# Reading a tryptophan-and-arginine surface: replacements in a small binder

A tryptophan stands out on this target, a TonB family protein from Mizugakiibacter. It sits on a strand, close to a loop that carries two arginines and a run of prolines and aliphatic residues. A binder here has to deal with an aromatic ring, positive charge and greasy patches all at once. The binder is a minibinder of 74 residues.

Target sequence: MTTPSTGKSVHAAAWLLAGIAALGGCRRAAVRVDPPNRGDVSYRALIDPAQPRYVLEPRQSFSKPEPVDHPAPVYPPELLPLRLPAQTFAAKVIVGADGRVVDVRMLAAPGASAPPHADAFAAAIRRAVTAWTYTPLRIVTWAETDRGAEARRVETRPFSLDYAFTFAVKDGRPVVTNDAK

Starting binder: MSRILRVVDRFEVDPLGRVYVYLPGEKEPTPVEELFPITPGGYRVFAEPEDPDYVRLYVFDEERGVLRRFRLRR

In silico complex, binder last:
């Protein structure tokens, strides 16, 4: 008779290979689109311990959201003459199920006093981030059929990400280096 | 090729695609990047029923070509 006990393992491998082979590609945020500006603004995603996490049910796969249009904030031009030291601000970016930003909340650093000009830097962050877009966060539920695995359900979900934004003043053009993985 | 099957109490995925596991008896999650070499945020995750009492989690690092497996009790 057949050996049904081994079908599980073979099935799992087929699912993983099929799902993993789907997507590739590098995505990078647009670093510079604005006129020459001596200010430098870079940003990176932060690990947020309070960030919602997802528990997959059997036969589910997870596709993380990927940046699409992600312009960096513009250094506030009125602050450039002040030659401020590098300033770093954290913000929570709340993204809808469609991949569009619906809210930006500035985060206070633990134990830190309010930095100077915080309102101007926050406004620069909000102005840029409200235009950000992502591919949706997707959870796919797979079903076994006679023709192999088929997507039975595709769910998109809202999510939030925390970022640290660093504003600096330098001579010449800034260097953006924050996509190391 | 075949990787060690780790038993965990729970697992979670964040919006950056990072996987966290609760090792047996631990109350704090451990990122899978701390357990073995893996491309941070560059791997795929899939869950599958193993039997009525268990779920098997696969973490596939496409860049390294490595597949890791975890087992958890439902």
């Amino acid at each position: 008779m057949t050996t049904p006990s081994t079908g599980k393992s073979v099935h799992a491998a087929a699912w993983l290979l099929a799902g993993i082979a789907a997507l590739g590609g590098c995505r990078r945020a647009a670093v510079r689109v604005d006129p020459p500006n001596r200010g430098d603004v870079s940003y990176r995603a932060l690990i947020d311990p309070a960030q919602p996490r997802y528990v997959l049910e059997p036969r589910q796969s997870f596709s993380k959201p990927e940046p699409v249009d992600h312009p960096a904030p513009v250094y506030p031009p009125e602050l450039l003459p002040l030659r401020l030291p590098a300033q770093t601000f954290a913000a929570k970016v709340i993204v809808g199920a469609d991949g569009r930003v619906v809210d930006v909340r500035m985060l206070a650093a633990p134990g830190a006093s309010a930095p100077p000009h915080a309102d101007a830097f926050a406004a620069a962050i909000r102005r840029a981030v409200t235009a950000w877009t992502y591919t949706p966060l997707r959870i796919v539920t797979w079903a076994e059929t006679d023709r192999g695995a088929e997507a039975r359900r595709v769910e998109t979900r809202p999510f939030s990400l925390d970022y640290a934004f660093t504003f600096a003043v330098k001579d010449g053009r800034p260097v953006v280096t924050n996509d190391a993985k | 090729m075949s990787r060690i099957l780790r038993v965990v109490d729970r697992f979670e995925v964040d919006p950056l695609g990072r996987v966290y596991v609760y090792l047996p008896g631990e109350k704090e999650p451990t990122p899978v990047e701390e357990l073995f070499p893996i491309t941070p945020g560059g791997y795929r995750v899939f869950a599958e029923p193993e039997d009525p009492d268990y779920v098997r989690l696969y973490v596939f690092d496409e860049e390294r070509g490595v597949l890791r497996r975890f087992r958890l009790r439902r």

The tryptophan is Trp142, and the loop arginines are Arg53 and Arg59. In the starting design, binder strand 1 runs along the target loop: Phe11 packs on Leu56, Glu12 forms a salt bridge with Arg53, and Val13 pairs backbone to backbone with Tyr54. Beyond the strand, Pro15 covers Gln51, Tyr54 and Phe159. A long binder loop supplies the other half, with Phe46 resting on Arg59, Gln60, Ser61 and Trp142.

No laboratory affinity supports anything below; structures and outcomes alike are computed. Each mutant is compared with the baseline, the best design so far.

## Glu48 to Pro, Val55 to Tyr, Arg74 to Tyr

Together, these three replacements likely make a tighter binder than the baseline, by prediction. Glu48 and Val55, in the long loop, and Arg74, at the chain's end, each only graze the target around Pro58. Tyr55 now packs on Pro58, while Pro48 and Tyr74 make no lasting contact. The binder also settles differently: Arg10 and Glu12 reach Val55, and Phe11 gains a backbone pairing with Leu56, although Leu16 leaves Ala45 and Ala47 loses its backbone bond to Arg59. The larger aromatic surface of Tyr55 may help, but the three changes cannot be separated. All three carry forward into the new baseline.

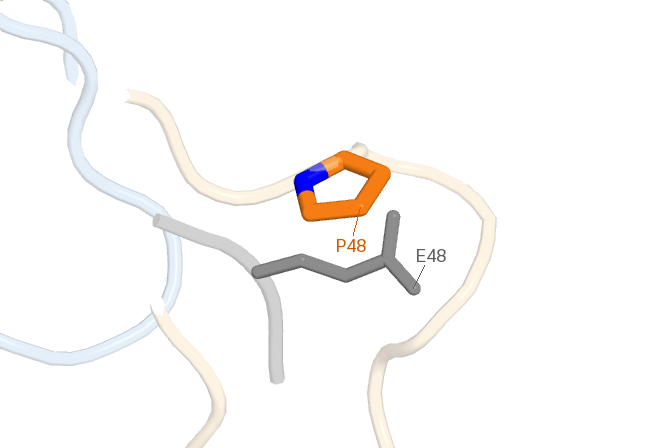
Close-up of Glu48 to Pro, with the old side chain gray and the new one orange; no target residue, which would be blue, lies close enough to be drawn. In every panel, a dashed line is a polar contact in that particular model; the text follows the consensus of the predictions, so the two can differ.

## Phe11 to Tyr, Gly42 to Ile, Ala47 to Ser

This trio makes binding weaker, according to the prediction. On strand 1, Tyr11 keeps everything Phe11 has at Leu56 and adds a side-chain hydrogen bond to the backbone of Gln60. Position 42 is clear of the target before and after. The visible loss is in the loop, where Ala47 packs on Arg59 and Gln60 and bonds to Gln60 through its backbone; Ser47 holds none of this. Serine's extra polarity may suit that spot poorly, though the trio does not isolate it. The baseline stays.

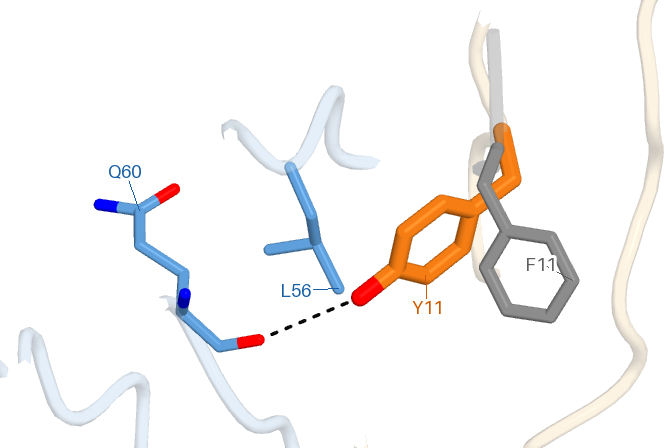
Close-up of Phe11 to Tyr, with target residues Leu56 and Gln60.

## Val13 to Met, Pro15 to Val, Leu16 to Val

With these three replacements in place, the binder appears to underperform the baseline by a wide margin, as modelled. They fall where strand 1 runs into the next loop. In the baseline, Val13 pairs with the Tyr54 backbone and packs on Leu56 and Phe62, Pro15 covers Gln51, Tyr54, Leu137, Phe159 and Leu161, and Leu16 also meets Leu161. The mutant has no reliably predicted placement, so its own contacts cannot be read. Valine is smaller than leucine and may fill less of the space near Leu161, but no single change can be blamed. The baseline is unchanged.

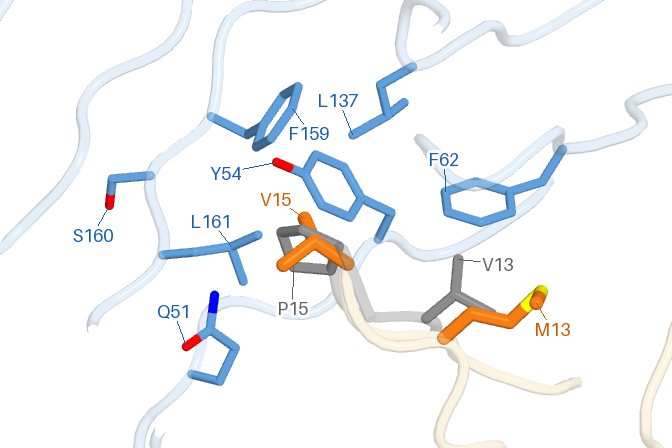
Close-up of Pro15 to Val and Val13 to Met, with target residues including Tyr54, Phe62, Phe159 and Leu161.

## Pro48 to Glu

For binding to the target, this lone replacement is predicted to be harmful. It restores the starting residue while leaving Tyr55 and Tyr74 in place, so it tests position 48 by itself. Neither Pro48 nor Glu48 has a lasting contact here. The differences lie elsewhere: the binder shifts, and Arg10 loses Val55, Pro15 loses Leu137 and Pro49 loses Trp142. Proline's value may therefore be indirect, through the loop's shape. Proline stays in the baseline.

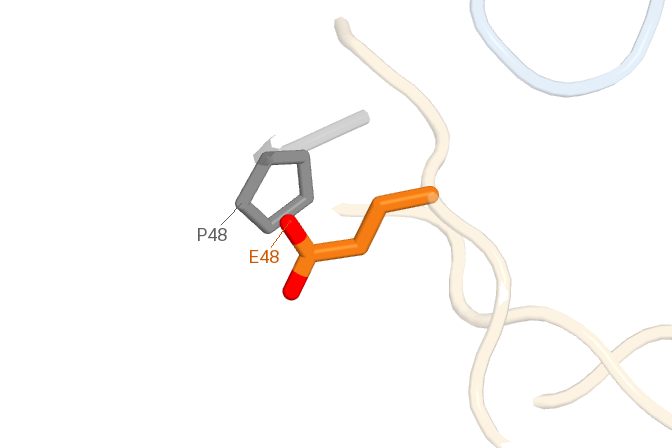
Close-up of Pro48 to Glu, with no target residue close enough to be drawn.

## Phe46 to Val

For this replacement the predicted affinity shows a large gain. Phe46 packs on Ser61 in the baseline; Val46 merely grazes Gln60 and Ser61. Its neighbor takes over, as Val45 now packs on Ser61 and Phe62, and Asp14 reaches Arg53. Pro15 gives up Leu137 and Pro49 gives up Trp142. A plausible reading is that the smaller side chain lets the adjacent residues sit closer. Val46 joins the baseline.

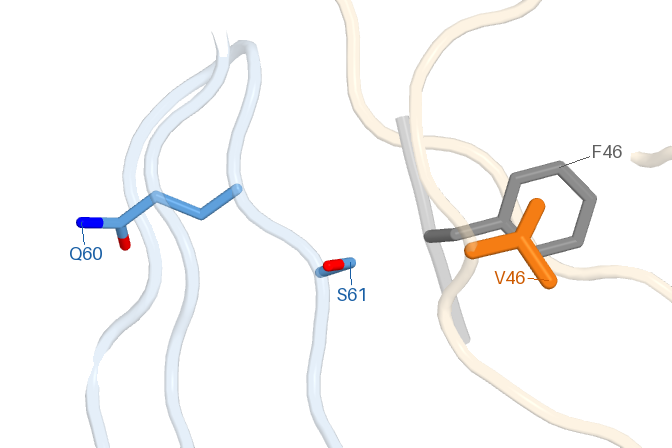
Close-up of Phe46 to Val, with target residues Gln60 and Ser61.

## Glu12 to Gly, Ala47 to Gly, Tyr54 to Phe

Combined, these replacements likely make a much looser binder than the baseline, the model suggests. Glu12 packs on Arg53 and Val55 and holds the salt bridge with Arg53; Ala47 packs on Trp142; Tyr54, farther along the loop, packs on Arg59. The mutant's placement is too uncertain to show what replaces these contacts. Glycine has no charge to offer Arg53, which may account for part of the loss. The baseline holds.

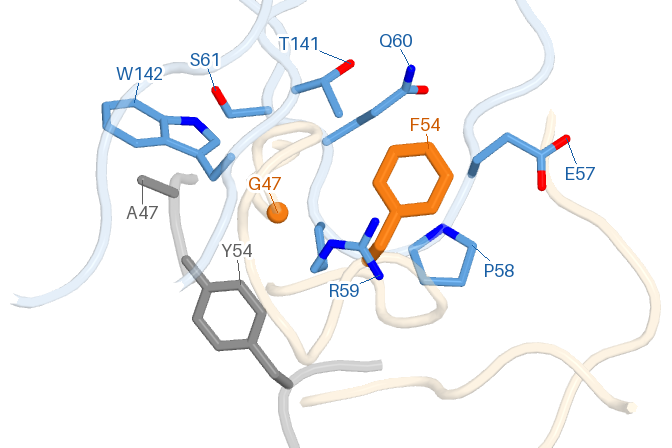
Close-up of Tyr54 to Phe and Ala47 to Gly, with target residues including Arg59, Gln60 and Trp142.

## Val46 to Leu

This single replacement makes binding far weaker, again by prediction. Val46's light touch on Gln60 and Ser61 disappears, and Leu46 finds no lasting partner. Val45 loses Ser61 and Phe62, and Ala47 loses Trp142. Pro49 gains Trp142 and Ala149, and Tyr55 packs on Pro58, without rescuing the result. Leucine is bulkier than valine, and that extra size may push the neighbors away. Val46 remains.

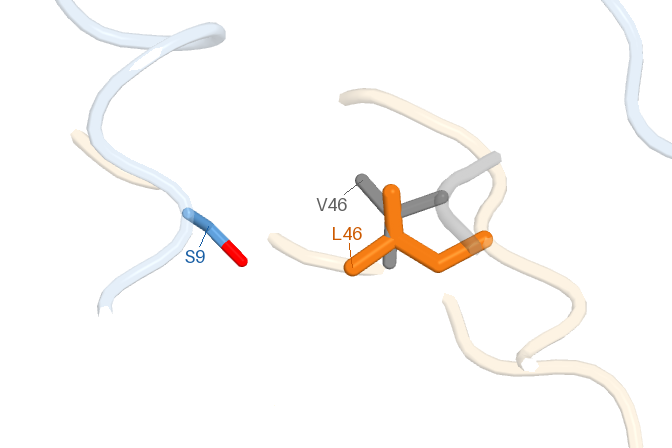
Close-up of Val46 to Leu, with target residue Ser9.

## Phe11 to Met, Ala47 to Trp, Leu72 to Val

With this set in place, the binder appears to fall far short of the baseline in the computed ranking. Met11 keeps the backbone pairing with Leu56 but loses the packing there. Trp47 leaves Trp142 for Arg59. On strand 4, Val72 no longer reaches Pro58, which Leu72 covers. Val45 also loses Ser61 and its backbone bond with Phe62. Valine's shorter side chain may explain the gap at Pro58, but the overall loss belongs to the set. The baseline stands.

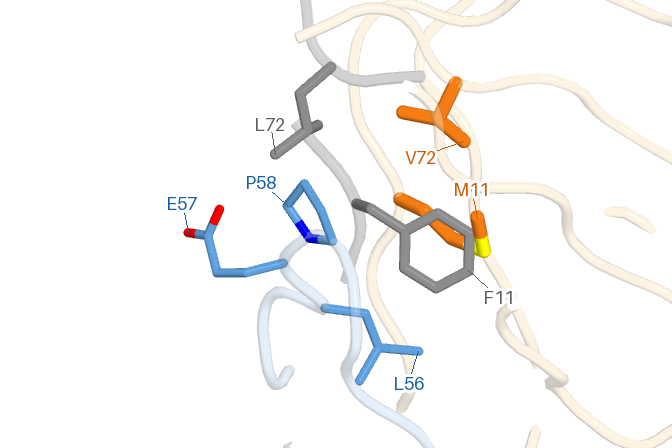
Close-up of Phe11 to Met and Leu72 to Val, with target residues Leu56, Glu57 and Pro58.

## Ala47 to Ser, Tyr54 to Phe, Tyr55 to Phe

For binding, this combination is predicted to be strongly harmful. Ser47 trades Trp142 for a side-chain hydrogen bond to the Gln60 backbone. Phe54 keeps Arg59 and adds Trp142, and Phe55 packs on Pro58 more firmly than Tyr55 does. The losses are at a distance: Asp14 leaves Arg53, and Val45 leaves Leu56 and Ser61. The local contacts alone do not explain so large a drop. Nothing carries forward.

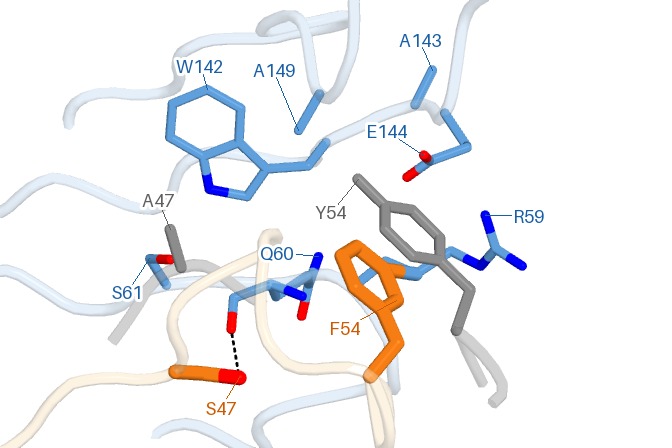
Close-up of Tyr54 to Phe and Ala47 to Ser, with target residues including Arg59, Gln60 and Trp142.

## Phe11 to Tyr, Val46 to Phe, Pro48 to Glu

The predicted affinity of this triple mutant shows a large loss. Tyr11 again keeps Leu56 and gains the Gln60 backbone. Phe46 only grazes Ser61, and Glu48 gives up the packing that Pro48 now has on Arg59 and Trp142. Arg10, Asp14 and Val45 lose Val55, Arg53 and Ser61 respectively. Phenylalanine's bulk at position 46 may again crowd its surroundings, though the changes come together. The baseline is kept.

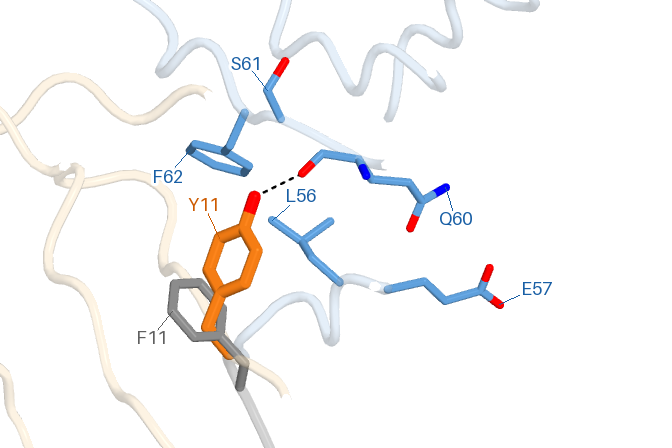
Close-up of Phe11 to Tyr, with target residues including Leu56, Gln60 and Phe62.

## Tyr22 to Met

This replacement, on strand 2, likely makes a much looser binder than the baseline, as predicted. Tyr22 only brushes Arg53, and Met22 does not reach it. Farther off, Val45 loses Ser61 and Pro48 loses Arg59 and Trp142, while Tyr55 gains Pro58. Losing an aromatic ring beside an arginine may matter, but so slight a contact hardly accounts for the size of the effect. Tyr22 stays.

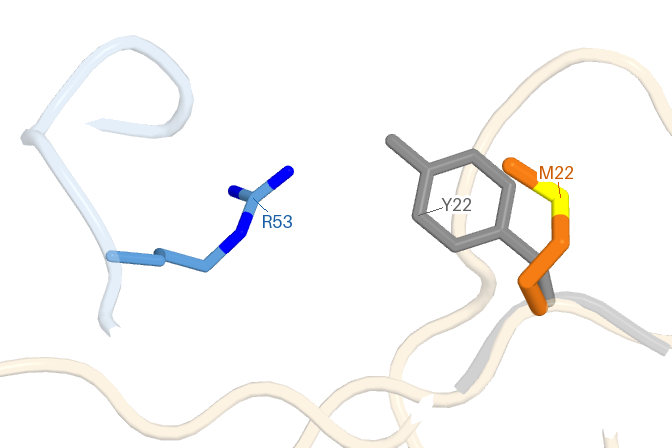
Close-up of Tyr22 to Met, with target residue Arg53.

## Arg10 to Leu, Gly17 to Arg, Tyr54 to Arg

Together these replacements make binding far weaker in the prediction. In the baseline, Arg10 packs on Val55, Gly17 skims Phe62 and Lys64 at the start of strand 2, and Tyr54 packs on Arg59. No dependable placement emerges for the mutant. Two new arginines would face a target region already rich in positive charge, so repulsion is a reasonable suspicion. The baseline is untouched.

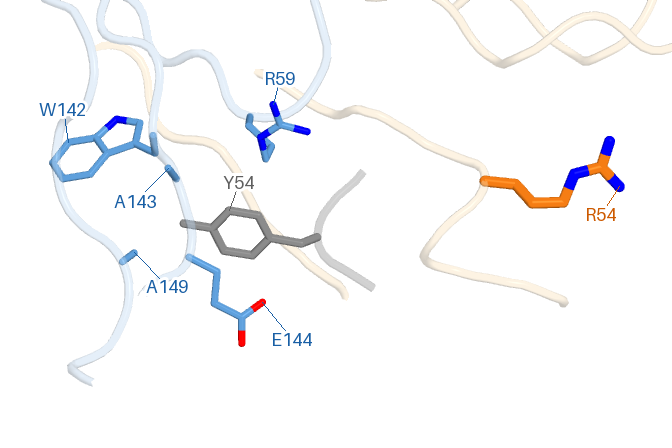
Close-up of Tyr54 to Arg, with target residues including Arg59, Trp142 and Glu144.

## Phe11 to Ile, Gly17 to Ala, Gly41 to Gln

With these three in place, the binder appears to underperform the baseline heavily, by computation. Ile11 retains the backbone pairing with Leu56 but not the packing. Ala17 gains Lys64, whereas Gln41 loses a faint touch on Lys64 and Lys181. The binder shifts; Asp14 leaves Arg53, and Val45 leaves Leu56 and Ser61. Isoleucine lacks phenylalanine's broad ring, a possible reason for the loss at Leu56. No change is retained.

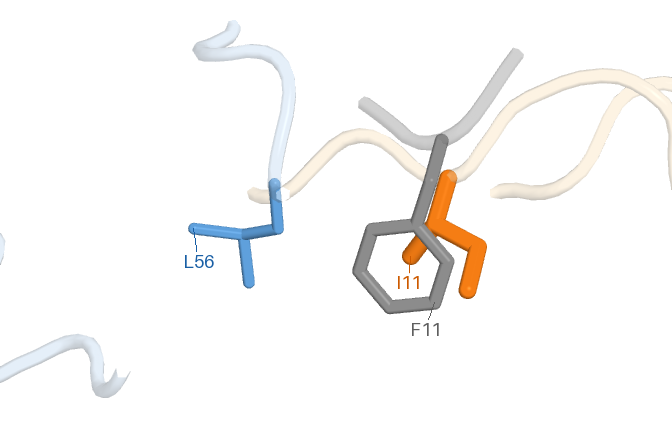
Close-up of Phe11 to Ile, with target residue Leu56.

## Arg10 to Phe, Arg18 to Ala, Tyr54 to Arg

For binding, this trio is predicted to be very harmful. Arg10 packs on Val55, Arg18 on Ile47 from strand 2, and Tyr54 on Arg59, but the mutant's own arrangement is unresolved. Arg54 would put like charge near Arg59, one plausible problem among three changes. The baseline continues.

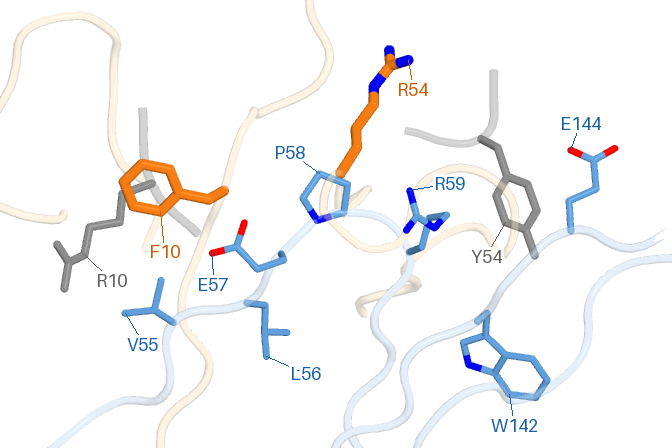
Close-up of Tyr54 to Arg and Arg10 to Phe, with target residues including Val55, Arg59 and Trp142.

## Arg56 to Tyr

The predicted affinity shows a large loss for this single replacement. Arg56 bonds to Arg59 backbone to backbone, and Tyr56 does not. The binder shifts, costing Arg10 its hold on Val55, Asp14 on Arg53 and Val45 on Ser61; Pro15 gains Leu137 and Tyr55 gains Pro58. Because the lost bond involves the backbone, the contacts do not show why the arginine side chain is preferred. Arg56 stays.

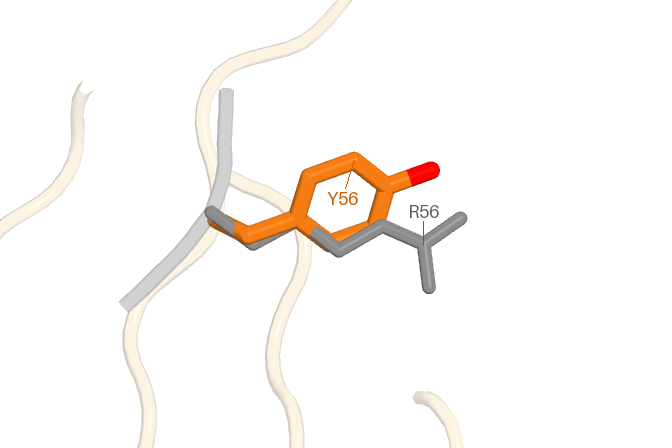
Close-up of Arg56 to Tyr, with no target residue close enough to be drawn.

## Glu12 to Leu, Ala47 to Trp, Tyr54 to Gln

These replacements likely make a far looser binder than the baseline, on the model's evidence. They remove Glu12 from Arg53 and Val55, Ala47 from Trp142 and Tyr54 from Arg59, and the new placement is unclear. Leucine cannot supply the negative charge that pairs with Arg53, a likely contributor. The baseline survives.

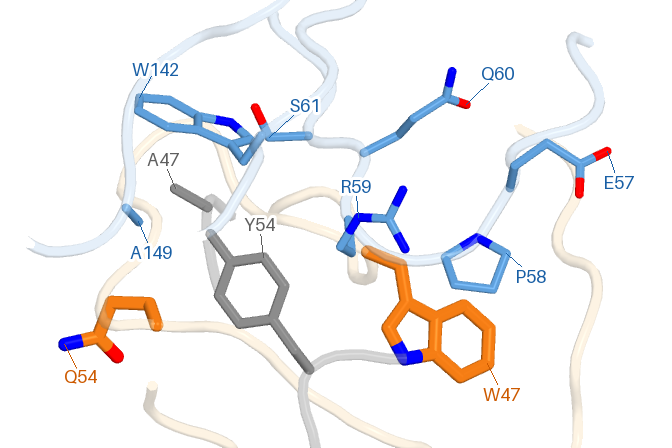
Close-up of Ala47 to Trp and Tyr54 to Gln, with target residues including Arg59, Gln60 and Trp142.

## The best design

The best design is the Phe46 to Val mutant, which also carries Pro48, Tyr55 and Tyr74. It is predicted to bind far better than the starting binder.

Final binder: MSRILRVVDRFEVDPLGRVYVYLPGEKEPTPVEELFPITPGGYRVVAPPEDPDYYRLYVFDEERGVLRRFRLRY

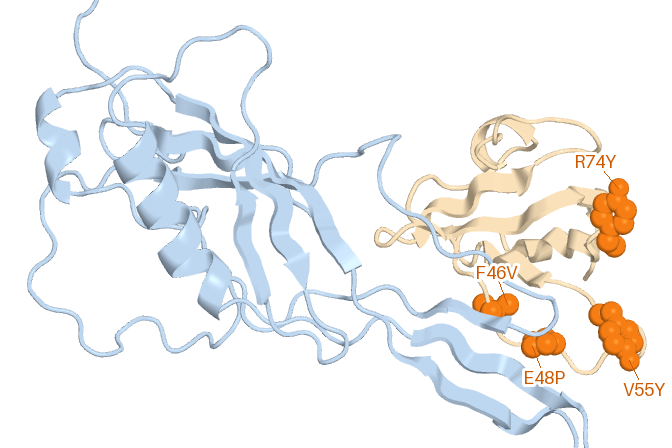
The whole final complex, with the target pale blue, the binder pale orange and the side chains that differ from the start as orange spheres.

## What this target wants from a binder

The predictions favor a strand laid along target residues 53 to 56. Within it, Glu12 offers Arg53 a matching charge, Phe11 covers Leu56, and Val13 adds backbone pairing and contact with Phe62. Pro15 and Leu16 extend the greasy surface toward Phe159 and Leu161. Every mutant altering these positions ranks lower, but always with several changes at once, so each residue's own share is uncertain.

The clearest lessons come from single replacements. Position 46 favors valine over both phenylalanine and leucine, which points to a modest side chain that leaves Val45 free to meet Leu56, Ser61 and Phe62. Position 48 favors proline over glutamate, even though Arg59 is nearby. Tyr22 and Arg56 are best kept, at least against methionine and tyrosine respectively, for reasons the contacts only partly reveal.

Near Trp142 and Arg59, the predictions favor small Ala47 and aromatic Tyr54. Glycine, serine and tryptophan at 47, and phenylalanine, arginine and glutamine at 54, appear only in losing combinations, so caution is warranted rather than a firm rule. The things to avoid are extra bulk at 46, loss of the negative charge facing Arg53 and, more tentatively, added positive charge near Arg59. An added contact is no guarantee: Tyr11 gains a hydrogen bond in two mutants, and both are predicted to bind less well.